Interviewer: The target is cytochrome c oxidase assembly factor 6, from Saccharomycetaceae.

Target sequence: MGLFSFDGGKKESQPPNTRSQRKLCWESRDAFFQCLDKADILDAMDPKNSKSIKSHCKVENEKFEENCAHSWIKYFKEKRVIDFKREQTIKRIEQEAKQRERNQ

Starting minibinder sequence: ERERQREAKRERERRAREFFREQREQARHLFGSLGKFLQDIKEEYEESSSKESKEDLLKEAKAALEDVKEDTKQFIELILLELKFQKEEALANQ

Structure prediction before any mutation:
Amino acid sequence: MGLFSFDGGKKESQPPNTRSQRKLCWESRDAFFQCLDKADILDAMDPKNSKSIKSHCKVENEKFEENCAHSWIKYFKEKRVIDFKREQTIKRIEQEAKQRERNQ
Amino acid sequence: ERERQREAKRERERRAREFFREQREQARHLFGSLGKFLQDIKEEYEESSSKESKEDLLKEAKAALEDVKEDTKQFIELILLELKFQKEEALANQ
Repeated sequence: MGLFSFDGGKKESQPPNTRSQRKLCWESRDAFFQCLDKADILDAMDPKNSKSIKSHCKVENEKFEENCAHSWIKYFKEKRVIDFKREQTIKRIEQEAKQRERNQ
Repeated sequence: ERERQREAKRERERRAREFFREQREQARHLFGSLGKFLQDIKEEYEESSSKESKEDLLKEAKAALEDVKEDTKQFIELILLELKFQKEEALANQ
């Protein structure tokens, strides 16, 4: 009864998880994220970006979703956003430290 | 002048609360998706009859855990840096 959260049909379209398929997944991920960078899109999971992704990165998104397991896709998309936000936080802290030194 | 110092203190406290809320939310999202990822690997491991496939799945789980370990270290370092900055700012306003 507690196997999945009952998400049905999940494995039907997923590729086998062999080493060559995992390498293809990673390459597809990198191509998709590079496309997002060029289109100035950060959060691929935000519904507000769905049209822009379809417009600029349709092929890359389709290959990424075809070549990777669904849990991998979600993890990589979330990690991308977290890495960016962490980088922005570091820059803010460094900038505030410089302003404090100048105001002395 | 005292009023400006009190307002600055309230602003520092507000920024600190927002910073820690943001870090908690980011960690919750990351660890939540990692949990589902590892659960899917566990299910594939239990369903596999191939020793090579089982070994590959364990390597993937280990790689993901090592990656998140590095992320956790970076989260902790950011928290400590922010705490140090807030302490230094409070002392400078004495």

Designer: All structures and binding effects here are computed estimates that only experiments could confirm.

Interviewer: Is serine in place of the binder's Lys36 predicted to make it stickier to the target?

Designer: No, about equally sticky in the prediction. Lysine only grazes the target's Ser71, and so does serine, so there seems little to gain or lose here. The starting binder remains the parent sequence.

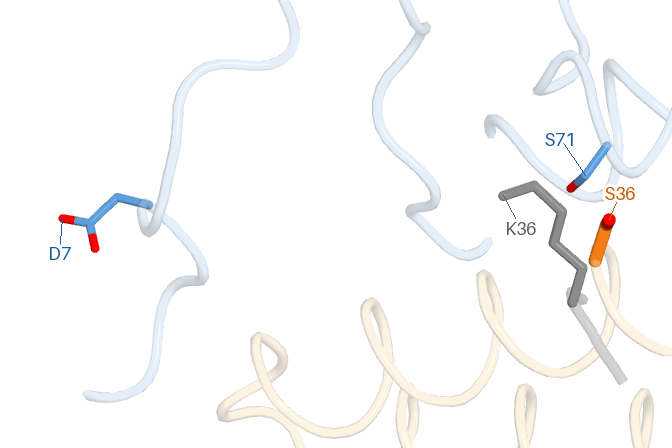
Serine in place of Lys36 near the target's Asp7 and Ser71, with the old side chain gray, the new one orange and target residues blue. In every panel, a dashed line is a polar contact in that particular model; the text counts only contacts that most of the models share.

Interviewer: Does tryptophan in place of Asp40 bring stronger predicted binding than the parent sequence has?

Designer: No, predicted binding weakens. The aspartate rests against the target's Ser71 and hydrogen-bonds to it. The tryptophan design cannot be placed reliably, so blaming the lost bond or the added bulk is only an inference. Asp40 stays.

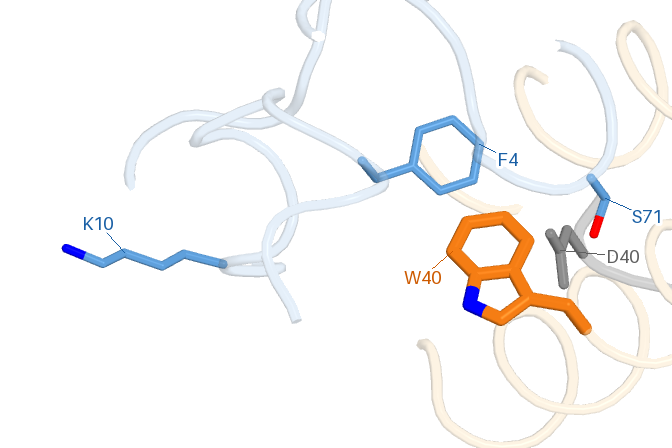
Tryptophan in place of Asp40, with the target's Phe4, Lys10 and Ser71.

Interviewer: What happens if we go with histidine in place of Phe19?

Designer: Modelled binding gets weaker. Phe19, on the binder's first helix, lies against the target's Thr89. A smaller, more polar ring may cover that spot less well, but the histidine design's structure is too uncertain to tell. Phe19 stays.

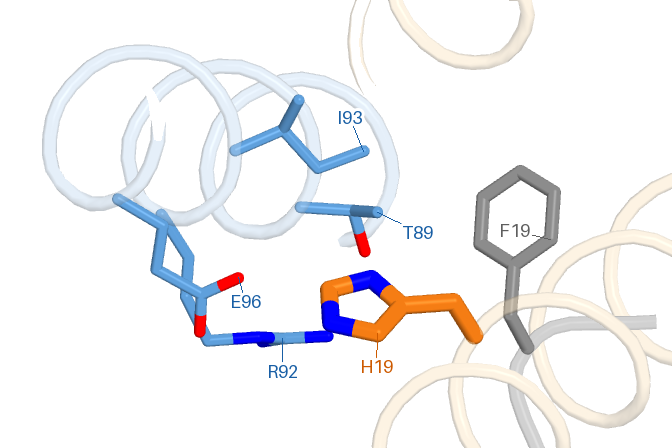
Histidine in place of Phe19, with the target's Thr89, Arg92, Ile93 and Glu96.

Interviewer: Aspartate in place of Lys59: keep or toss?

Designer: Keep; predicted binding improves greatly. The lysine, on the binder's second helix, holds a positive charge near the target's Arg19. Aspartate makes no consistent contact in this model, so the gain probably comes from replacing repulsion with a compatible charge. Elsewhere, the binder's Phe85 gains contact with the target's Ile93 and Ala97, while its Leu78 leaves the target's Ile90. This becomes the parent sequence.

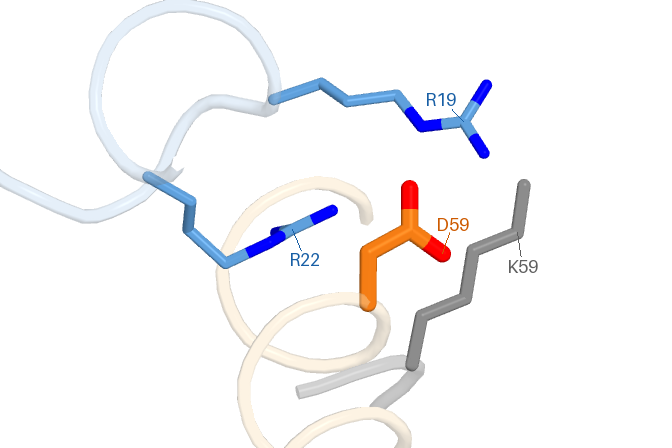
Aspartate in place of Lys59, with the target's Arg19 and Arg22.

Interviewer: Give a verdict on alanine in place of Leu81: tighter, looser or the same?

Designer: Looser, by prediction. Leucine nestles against the target's Ile90 and Ile93, whereas alanine hardly reaches Ile93. The binder's Phe85 also loses touch with the target's Ile93 and Ala97. A methyl group seems too short to cover this hydrophobic patch, so Leu81 stays.

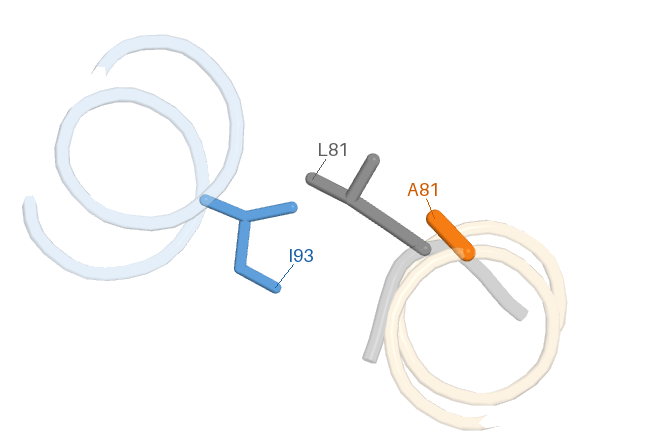
Alanine in place of Leu81, with the target's Ile93 and the old binder overlaid on the new pose.

Interviewer: Is lysine in place of Gln74 expected to be affinity-enhancing, affinity-reducing or affinity-neutral?

Designer: Strongly affinity-reducing, as computed. Glutamine lies along the target's Arg86 and hydrogen-bonds to it. Lysine still touches that arginine, but it cannot accept a hydrogen bond and brings a like charge, which plausibly explains the drop. A salt bridge from the binder's Glu88 to the target's Arg100 also disappears. Gln74 stays.

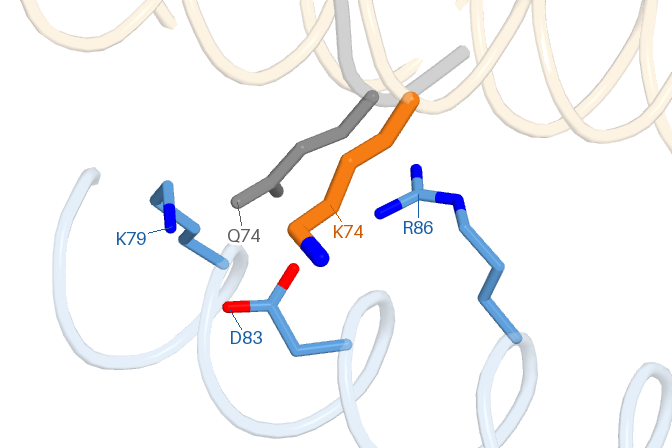
Lysine in place of Gln74, with the target's Lys79, Asp83 and Arg86.

Interviewer: Does asparagine in place of Phe85 make the modelled binder stickier?

Designer: Yes, it is predicted to be far stickier. Phenylalanine lies across the target's Ile93, Glu96, Ala97 and Arg100. Asparagine keeps the Ile93 contact and hydrogen-bonds to Glu96 and Arg100, suggesting that a compact polar group suits these charged surroundings better than a large ring. Other gains include a hydrogen bond from the binder's Gln74 to the target's Lys79, and a salt bridge from the binder's Glu82 to the target's Arg92. The mutation joins Asp59 in the parent sequence.

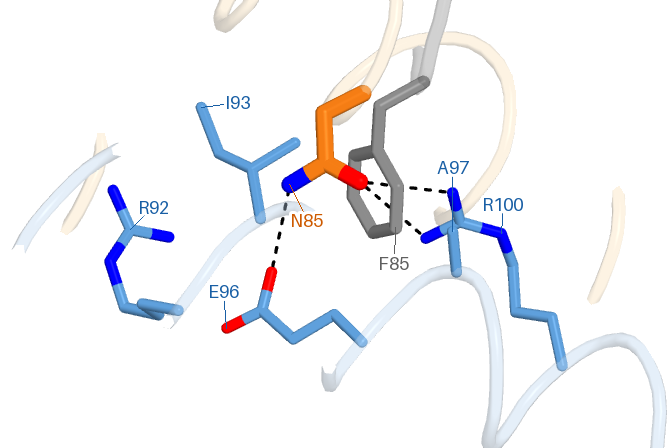
Asparagine in place of Phe85, with the target's Ile93, Glu96, Ala97 and Arg100.

Interviewer: Does serine in place of Gln26 bring stronger computed binding than that parent sequence has?

Designer: No, computed binding roughly matches it. Both side chains touch the target's Ile82 from the binder's first helix, so glutamine's extra length apparently adds little. Gln26 stays.

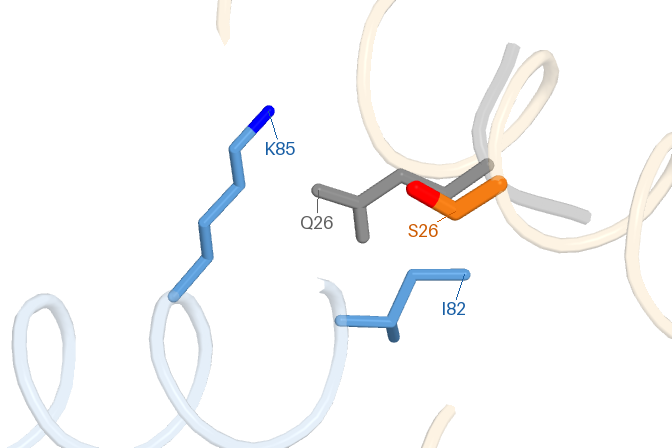
Serine in place of Gln26, with the target's Ile82 and Lys85.

Interviewer: What happens with isoleucine in place of Leu34?

Designer: Nothing really; predicted binding is roughly unchanged. Leucine meets the target's Tyr75, and isoleucine reaches both Tyr75 and Trp72. The binder's Phe37 and Ile41 also pick up the target's Leu3, but the extra contacts bring no clear benefit. Either hydrophobic isomer seems to serve, and Leu34 stays.

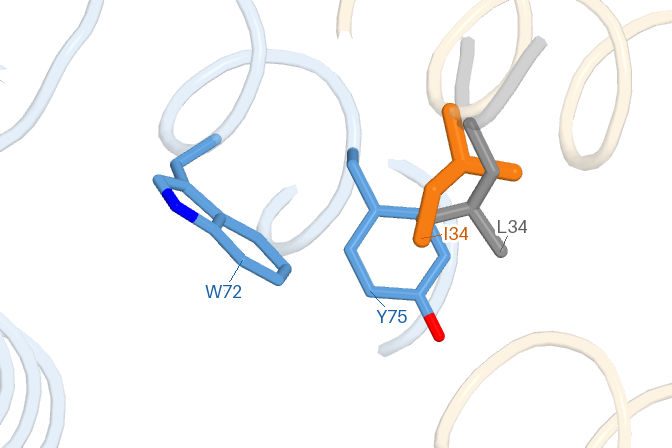
Isoleucine in place of Leu34, with the target's Trp72 and Tyr75.

Interviewer: Tryptophan in place of Leu30: keep or toss?

Designer: Toss; predicted binding worsens sharply. Leucine fits among the target's Tyr75, Glu78, Lys79 and Ile82, and tryptophan retains only Tyr75 and Ile82. The binder shifts, its Phe19 and Asp56 parting from the target's Thr89 and Thr18, and its Glu60 losing a hydrogen bond to the target's Trp72. The ring is probably too large for this site, disturbing even distant contacts.

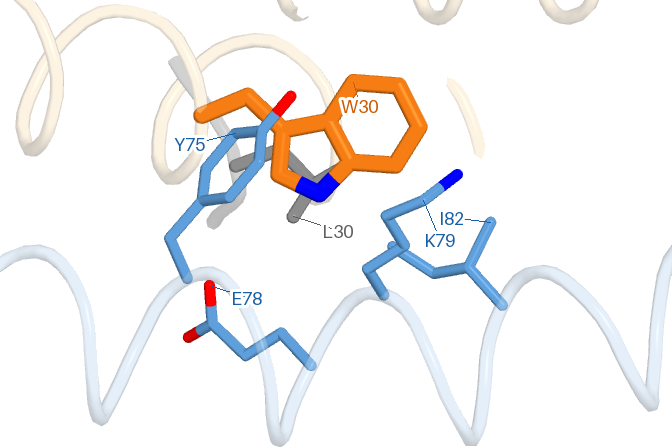
Tryptophan in place of Leu30, with the target's Tyr75, Glu78, Lys79 and Ile82.

Interviewer: Your verdict on tyrosine in place of Glu82: tighter, looser or the same?

Designer: About the same, as modelled. Glutamate's salt bridge with the target's Arg92 gives way to tyrosine leaning on neighbouring Ile93. Elsewhere, the binder gains contact with the target's Ile90 and loses some with Thr89 and Arg100. These trades may cancel out. Glu82 stays.

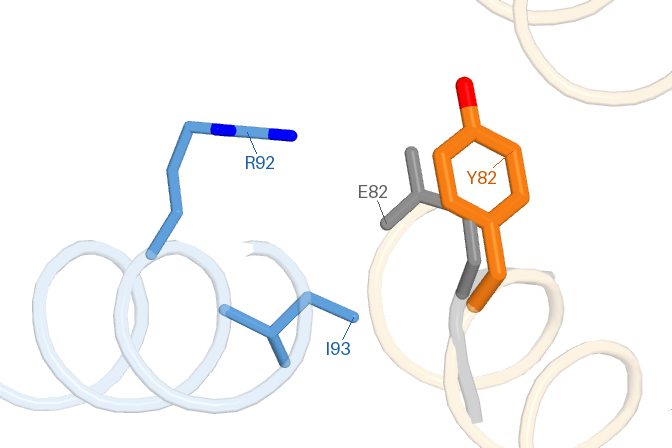
Tyrosine in place of Glu82, with the target's Arg92 and Ile93.

Interviewer: How would you categorise isoleucine in place of Phe37 for predicted affinity?

Designer: Affinity-enhancing, in the prediction. From the binder's first helix, phenylalanine touches the target's Phe6, Ser71 and Trp72. Isoleucine keeps the latter two and exchanges Phe6 for Tyr75. The smaller, branched side chain may fit better beside Trp72 and Tyr75, although the binder's Glu60 loses its salt bridge to the target's Arg22. Ile37 enters the parent sequence.

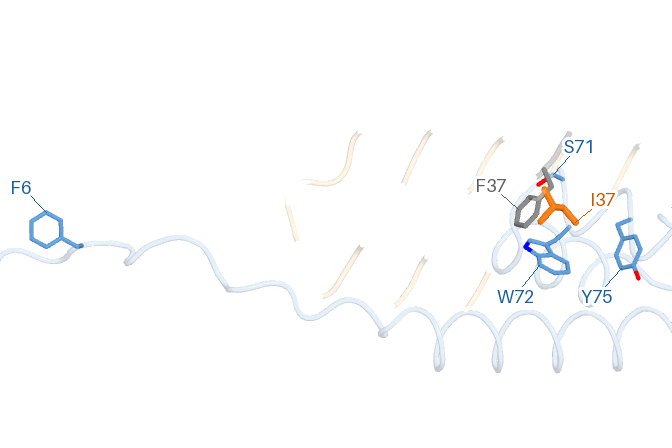
Isoleucine in place of Phe37, with the target's Phe6, Ser71, Trp72 and Tyr75.

Interviewer: Is serine in place of Asn85 expected to make the binder stickier?

Designer: No, it is computed to be about equally sticky. Serine still touches the target's Ile93 but lacks asparagine's hydrogen bonds to Glu96 and Arg100. That suggests the earlier gain owes more to replacing phenylalanine with something small and polar than to those particular bonds. Asn85 stays.

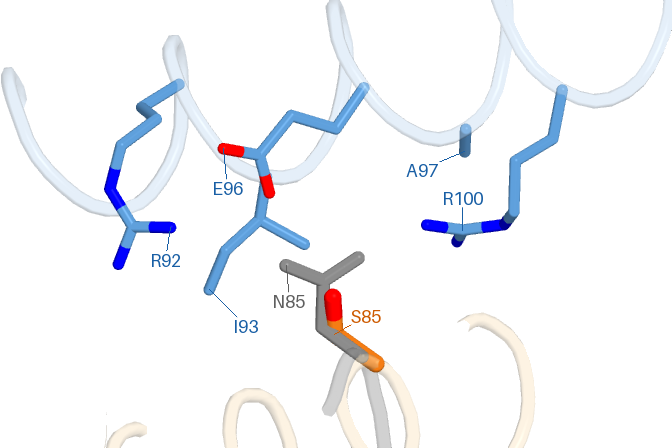
Serine in place of Asn85, with the target's Ile93, Glu96 and Arg100.

Interviewer: Does leucine in place of Glu60 bring about stronger predicted binding?

Designer: No, the prediction is level with the parent sequence. Glutamate sits against the target's Arg22 and Trp72, hydrogen-bonding to the latter. Leucine gives up that bond but touches both residues and the target's Asn17. New links may compensate: the binder's Glu44 hydrogen-bonds to that asparagine, and its Asp56 pairs with the target's Arg19. Glu60 stays.

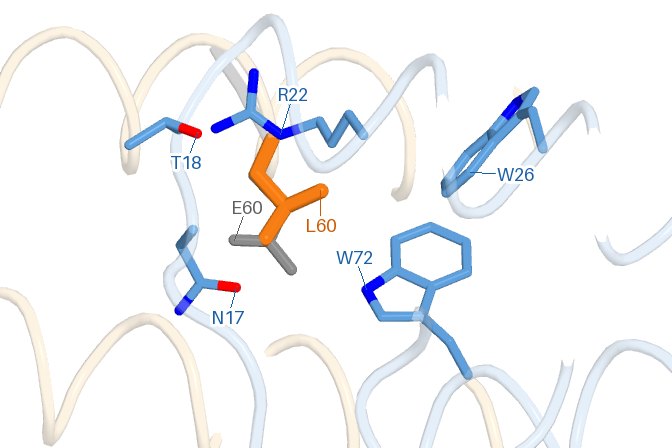
Leucine in place of Glu60, with the target's Asn17, Arg22 and Trp72.

Interviewer: What happens if we go with isoleucine in place of Leu78?

Designer: Modelled binding hardly changes. Both side chains rest on the target's Arg86 and Thr89. Isoleucine also reaches nearby Ile90, without evident benefit, so Leu78 stays.

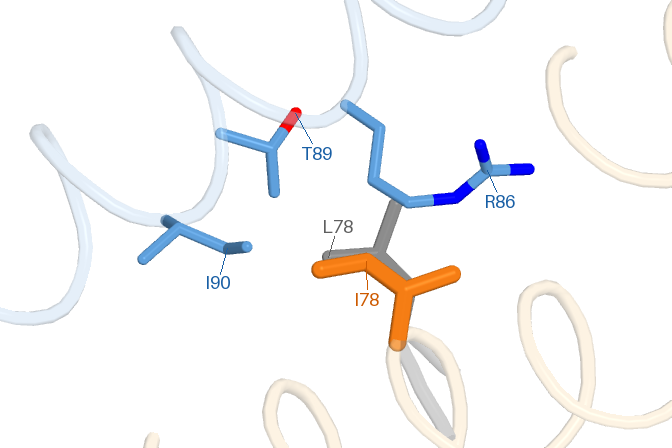
Isoleucine in place of Leu78, with the target's Arg86, Thr89 and Ile90.

Interviewer: Lysine in place of Leu81: keep or toss?

Designer: Either; predicted binding is essentially unaffected. Both lie against the target's Ile93. Lysine's long carbon chain can probably stand in for leucine where alanine falls short, so reach seems to matter here. The parent sequence retains Leu81.

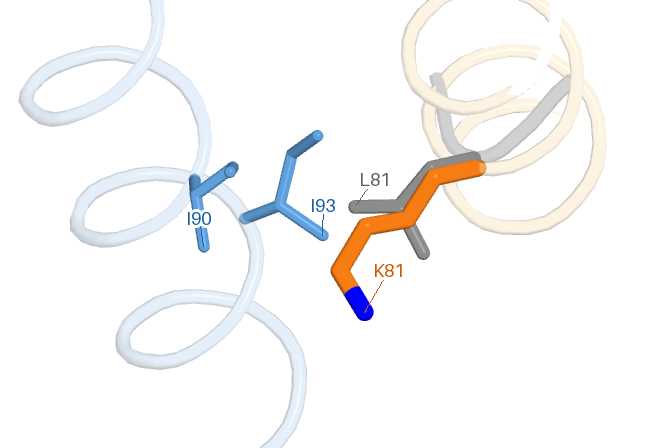
Lysine in place of Leu81, with the target's Ile90 and Ile93.

Interviewer: Give a verdict on glutamate in place of Asp67: tighter, looser or the same?

Designer: Much the same, by prediction. Aspartate touches the target's Tyr75, while the longer glutamate also hydrogen-bonds to it and reaches Trp72. The contacts do not explain why that brings no gain. Asp67 stays.

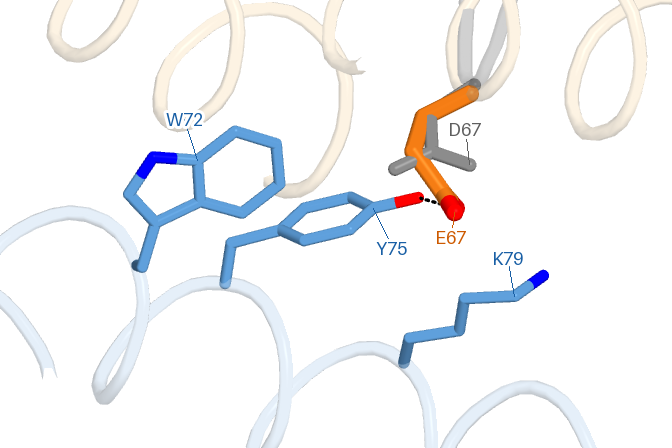
Glutamate in place of Asp67, with the target's Trp72, Tyr75 and Lys79.

Interviewer: Which design comes out best overall?

Designer: The one with aspartate in place of Lys59, asparagine in place of Phe85 and isoleucine in place of Phe37. It is predicted to bind far better than the starting binder, and its interface is modelled with confidence.

Its sequence: ERERQREAKRERERRAREFFREQREQARHLFGSLGKILQDIKEEYEESSSKESKEDLLDEAKAALEDVKEDTKQFIELILLELKNQKEEALANQ

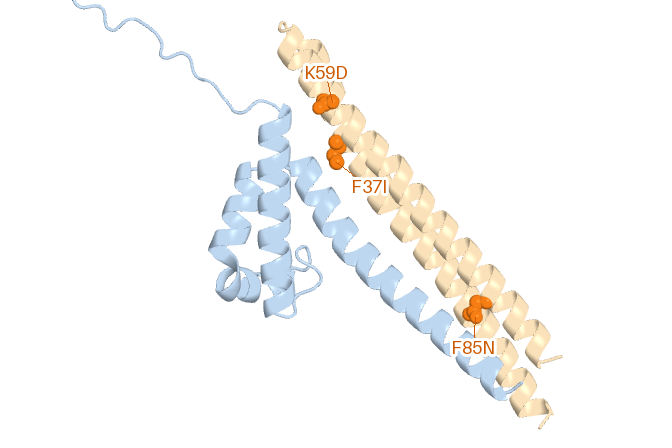
The whole final complex, with the target pale blue, the binder pale orange and the side chains that differ from the start as orange spheres.

Interviewer: So what does this target want from a binder?

Designer: On the binder's first helix, the predictions favor medium-sized hydrophobic side chains at positions 30, 34 and 37, facing the target's surface around Trp72, Tyr75 and Ile82. They also favor keeping the binder's aromatic Phe19 against the target's Thr89, and its Asp40 as a hydrogen-bond partner for the target's Ser71.

On the second helix, they favor acidic or neutral polar groups opposite the target's positive charges. In the final model, the binder's Asp59 forms salt bridges with the target's Arg19 and Arg22, and its Gln74 hydrogen-bonds to the target's Lys79 and Arg86. Binder position 81 does best with enough length to reach the target's Ile93, and position 85 with a small polar residue. Binder positions 26, 36, 60, 67, 78 and 82 each tolerate the one alternative tried.

The predictions argue against lysine at binder positions 59 and 74, tryptophan at 30 and 40, phenylalanine at 37 and 85, histidine at 19 and alanine at 81.